How does a small helical protein grip a surface where greasy side chains, exposed backbone and charged groups lie side by side? Our target, a 3CxxC-type domain-containing protein from Percomorphaceae, poses that problem across a set of strands and a neighboring helix. Every structure and binding effect here is inferred by computation, and none has been observed in an experiment.

Here is the target: FKTDLRWAPSLWRDTFVELLDDELAHGDDWFLNFNYTLTDKISQEEKKRGLKVFQSHTHGKFQCQRCRRFWSSAHVSVLFHYRLRKKRGIVVMRPFGQACLDCKGRFTLPFFSKEDVEKVLLKLFSKIRKNCYGEHDEDDEPPPSERVVFTKPHVSELCEACQQGTCSQRDDP

And here is our starting minibinder, 71 residues long: MSELNELFEELVDAAEDGDIPYLKQVNRIINDYYETGDAELAIRELREVLPQVKNPEFRRIIEAMIRVLQQ

A model of the two together, with the target as the first chain:
Amino acid sequence: FKTDLRWAPSLWRDTFVELLDDELAHGDDWFLNFNYTLTDKISQEEKKRGLKVFQSHTHGKFQCQRCRRFWSSAHVSVLFHYRLRKKRGIVVMRPFGQACLDCKGRFTLPFFSKEDVEKVLLKLFSKIRKNCYGEHDEDDEPPPSERVVFTKPHVSELCEACQQGTCSQRDDP
Amino acid sequence: MSELNELFEELVDAAEDGDIPYLKQVNRIINDYYETGDAELAIRELREVLPQVKNPEFRRIIEAMIRVLQQ
């Protein structure tokens, strides 16, 4: 069974496969891969070839590799590139890391609950249906409220997504 | 590692319908590699796929993946 204490690509892959047939009923093959240098910028050529970008934020947990402290964040960024070509789709994803507040070392990759992975992937499949298949879901709008999760305050210097400029949590109203 | 993702995208594009089971198998091998870092296992498993593949373009791309993993 999955440990919730480390970054686990298999959790994302297995969940993707579990949801795929119900969420995309078009008979096309879809694949999930990972790229830890993925950015939200795509070239004009990639855009012409049908590449699309989706960024989501979700709850995630971290453990410092040095001091072994745990922390949670409600603002963990996960970035996706996706495209459908000739009845075959590819999704490439990147989770963004955070550094320990006390140790400030290298970014640690997040670990996620199955429930949070499912929520993110369902949003991704909604985007795929809209942008690759021309289908509109009534649930395109965000839910009216989300469960309250107590997390440490967001510190942009410790956030890999903010260093790349893909983190939306830095802005105050 | 991003070279493997680019090669996998080429593999998807080169695949014929008969290649789809092998494409799924290669996808699993690559994802397992991302989790474990075990390049020698990934190479061995990719080499087990090669003799089953009849599509020459598909074979060449798998061979390129093996070369990347050997670096």

The binder's first helix lies against target F31, N33 and I90, while its second reaches toward target P9, S10 and R13. Edits always refer to binder positions. We compare each variant with the working design, the best so far, which changes only when a variant outranks it.

We begin with N to A at position 31 and E to R at position 35, and the pair ranks lower. Alanine gives up a hydrogen bond to the backbone of target L32, and arginine gives up those to target S10. Binder D32 also loses its salt bridge with target R13. Either edit could be responsible.

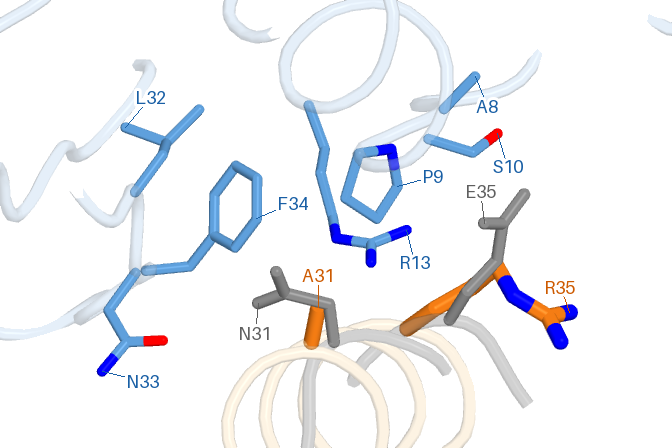
N to A at 31 and E to R at 35 near target S10, R13 and L32, with old side chains gray, new ones orange and target residues blue. The close-ups each come from a single predicted structure, whose polar contacts are dashed; the discussion ignores those that don't recur across predictions.

Take E to V at position 35 alone, and the binder is predicted to bind more weakly. Valine still touches target P9, but it cannot replace glutamate's hydrogen bonds to the backbone and side chain of target S10.

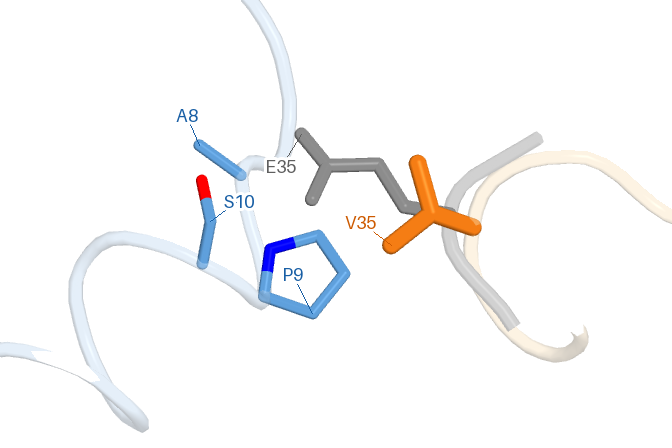
E to V at 35, beside target A8, P9 and S10.

In the first helix, F to E at position 8 is computed to be unfavorable. The phenylalanine rests against target F31 and N33, whereas glutamate keeps only N33. Binder V12 also slips off target F31 and I90, so the ring probably supports a whole nonpolar cluster.

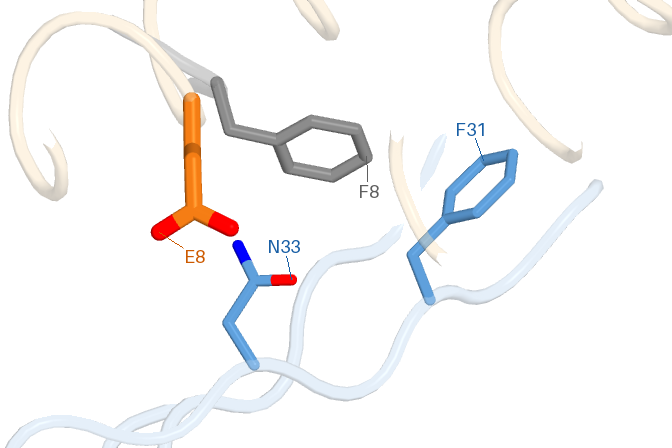
F to E at 8, with target F31 and N33.

E to D at position 16 leaves the ranking essentially unchanged. Both acids only graze target R88 from the loop between the helices, so the shorter chain has little to lose.

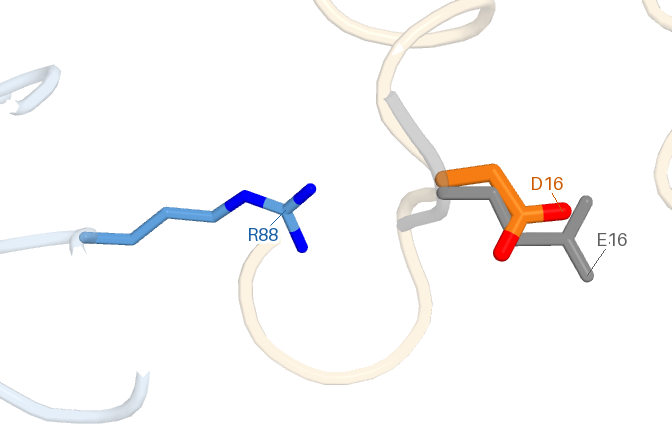
E to D at 16, near target R88.

E to M at position 35 gives a predicted loss. Methionine has roughly glutamate's reach and still meets target P9, but the bonds to S10 disappear. Length alone does not seem to be enough.

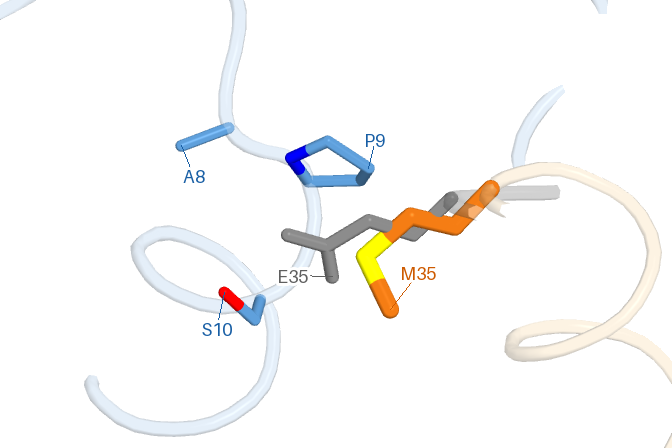
E to M at 35, beside target A8, P9 and S10.

With N to Q at position 5, the binder is predicted to bind more tightly. Asparagine hydrogen-bonds to the backbone of target F34. Glutamine, one carbon longer, bonds to target N35 instead and lies against N33, F34, N35 and V92. That broader fit plausibly outweighs a bond lost between binder N27 and target N33. Q5 joins the working design.

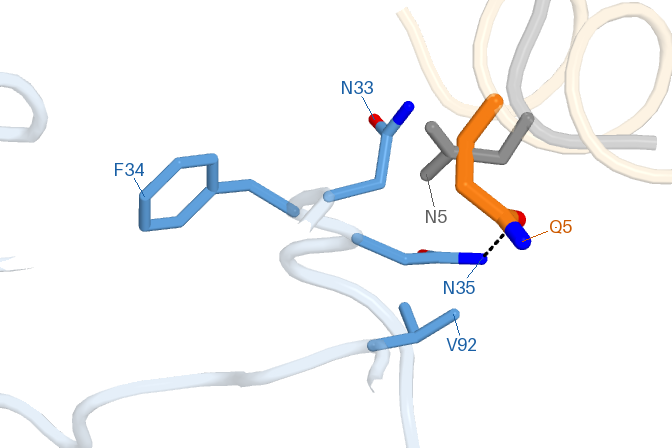
N to Q at 5, among target N33, F34, N35 and V92.

Now we combine I to K at position 30 with Y to I at position 34, and the variant ranks lower. Position 30 hardly reaches the target either way. The tyrosine, though, contacts target P9, N33 and F34 and hydrogen-bonds to N33, while isoleucine finds no lasting partner. Losing the ring is a likely cause, but polar contacts shift elsewhere too, and neither edit is isolated.

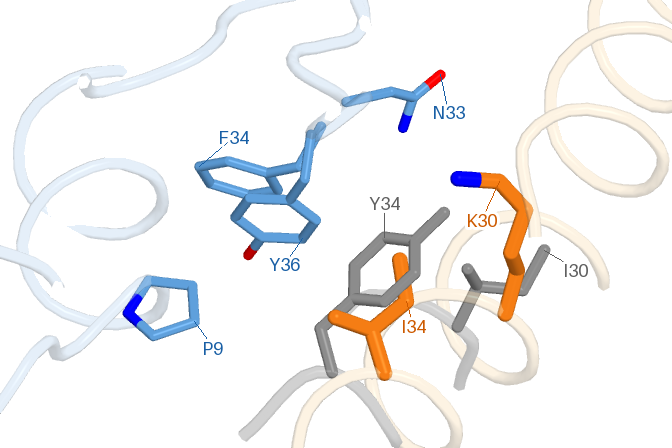
Y to I at 34 and I to K at 30, with target P9, N33, F34 and Y36.

M to E at position 1 makes no appreciable difference to the prediction. Methionine's contact with target Y36 goes and nothing replaces it, suggesting that this chain end contributes little.

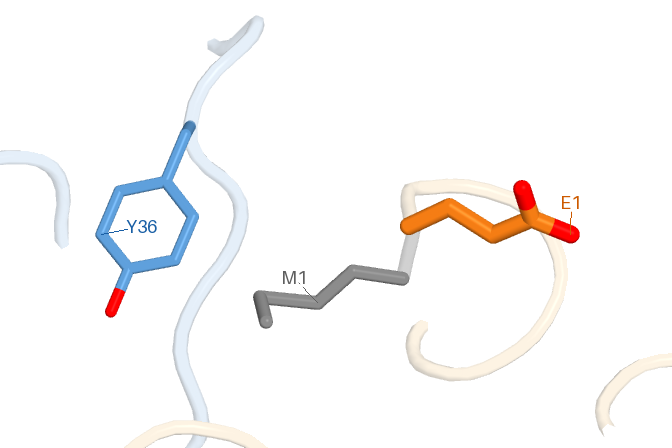
M to E at 1, near target Y36.

A to V at position 15 ranks about level. Valine adds some contact with target R88, but the hydrogen bond to that arginine comes from the binder's backbone, which both residues supply. We keep alanine.

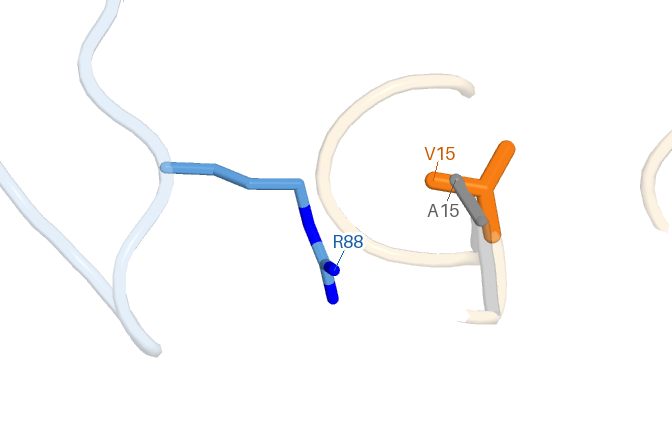
A to V at 15, beside target R88.

Next come K to R at position 24 and N to T at position 31, together a predicted gain. Arginine keeps the salt bridge with target D29, though here it loses contact with F31. Threonine gives up target F34 and the bond to the L32 backbone, settling against P9 and R13. These contacts do not readily explain the gain, and we cannot divide the credit. Both edits carry forward.

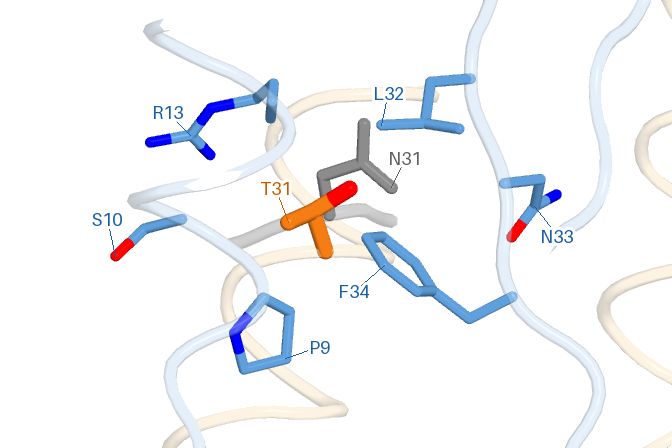
N to T at 31, with target P9, R13, L32 and F34.

I to V at position 30 with E to R at position 35 ranks far lower. Position 30 remains marginal to the interface, while arginine loses target A8 and the bonds to S10. The backbone bond from binder V12 to target R88 also goes. The earlier results make position 35 the main suspect, although the valine may contribute.

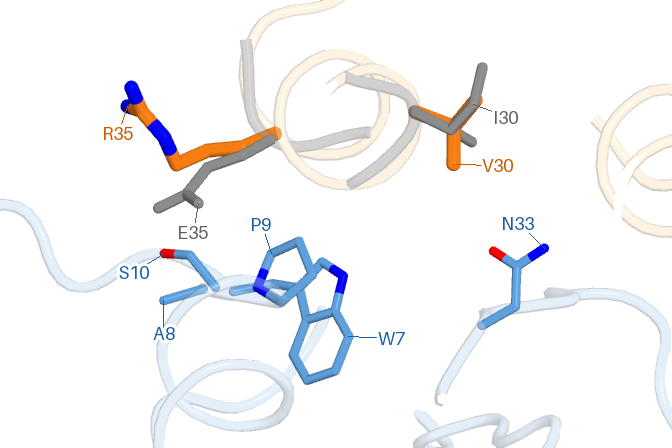
E to R at 35 and I to V at 30, with target A8, P9, S10 and N33.

E to V at position 9 is computed to be favorable. Both side chains lie against target I90, but a hydrocarbon is presumably a better neighbor for isoleucine than a charged group that prefers water. Elsewhere, binder N27 regains its bond to target N33, and binder T31 shifts to hydrogen-bond with target R13. V9 enters the working design.

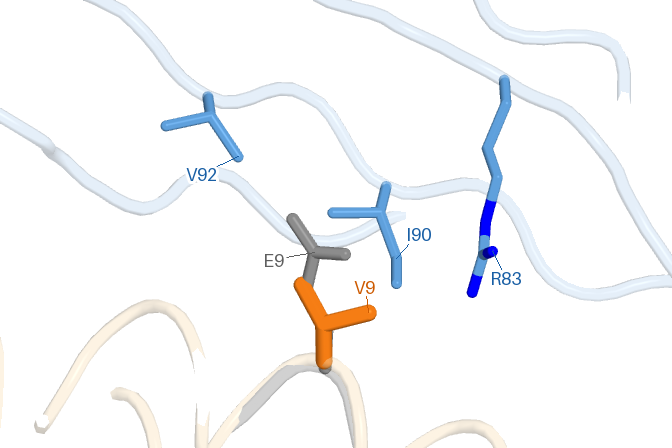
E to V at 9, near target R83, I90 and V92.

After E to K at position 35, the design is far less likely to bind, by the model. Lysine retains target P9 but loses A8 and S10, and the bonds just gained by binder N27 and T31 vanish. An exposed backbone NH calls for an acceptor, which lysine cannot offer, and positive charge near target R13 may add to the cost.

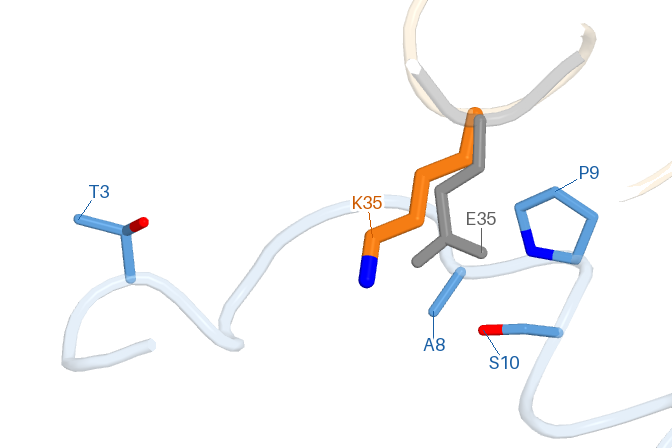
E to K at 35, with target A8, P9 and S10.

R to G at position 28 with Y to F at position 34 is a predicted loss. Phenylalanine stays against target F34 but, lacking the hydroxyl, loses the hydrogen bond and contact with N33. Position 28 only brushes target R13, yet glycine can loosen a helix, so either edit may matter.

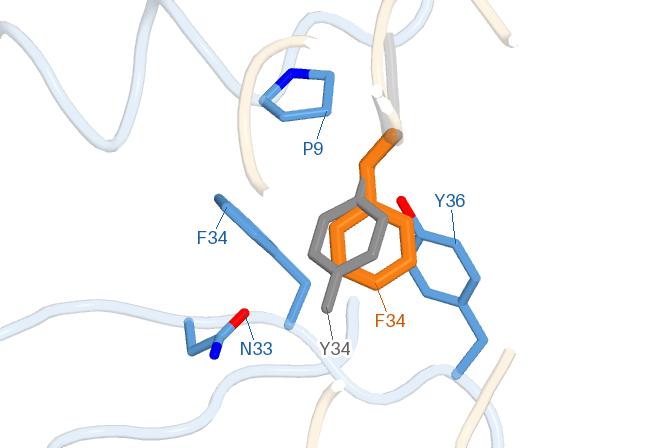
Y to F at 34, with target P9, N33, F34 and Y36.

Pair F to Y at position 8 with N to S at position 27, and the binder is predicted to bind much more weakly. Tyrosine trades target F31 for I90. Serine, apparently too short, loses asparagine's bonds to target N33 and the L32 backbone, and binder Q5 sheds much of its fit. We cannot say which edit costs more.

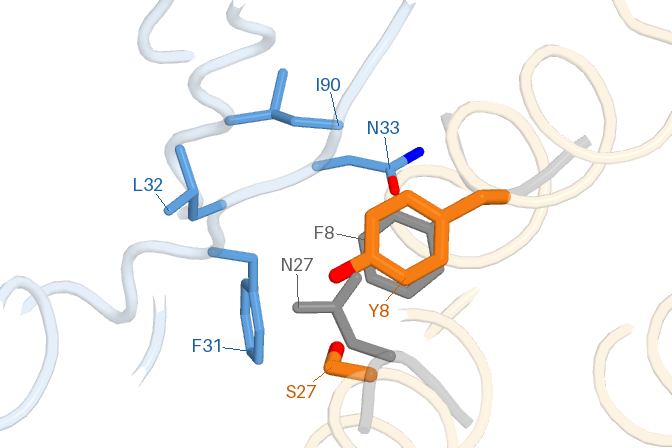
F to Y at 8 and N to S at 27, with target F31, L32, N33 and I90.

E to F at position 35 ranks lower. The ring meets target P9 but loses A8 and cannot make the bonds to S10. Across all these replacements, the common loss is hydrogen bonding to that serine.

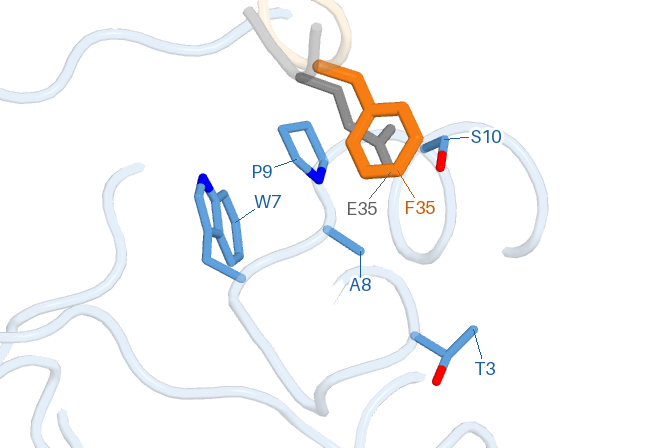
E to F at 35, with target A8, P9 and S10.

The best design overall therefore carries Q5, V9, R24 and T31. It ranks far higher than the start, and its interface is predicted with confidence.

Its sequence is: MSELQELFVELVDAAEDGDIPYLRQVNRIITDYYETGDAELAIRELREVLPQVKNPEFRRIIEAMIRVLQQ

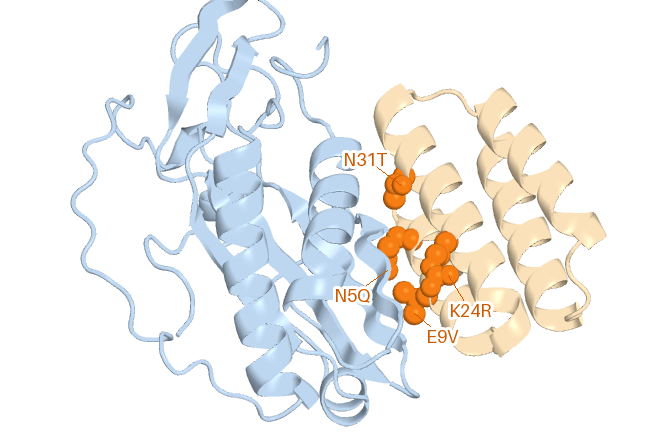
The final complex, with the target pale blue, the binder pale orange and side chains that differ from the start as orange spheres.

So what does this target want? Along the binder's first helix, the predictions favor glutamine at 5 to reach target N35 and V92, phenylalanine at 8 against target F31, and a small nonpolar residue at 9 against target I90. Along the second, they most consistently favor glutamate at 35, accepting hydrogen bonds from target S10. They also support N27 and Y34, both bonding to target N33, and the pairing of R24 with T31, though all this evidence comes from combined edits.

Binder V12 and L23 add nonpolar contact, and salt bridges join binder D13 to target R83 and R85, D17 to target R88, and D32 to target R13. None of these binder residues is edited, so their importance is untested. Positions 1, 15 and 16 tolerate the changes tried. The predictions argue against an acid at 8, against nonpolar residues at 35 and, most strongly, against a positive charge there.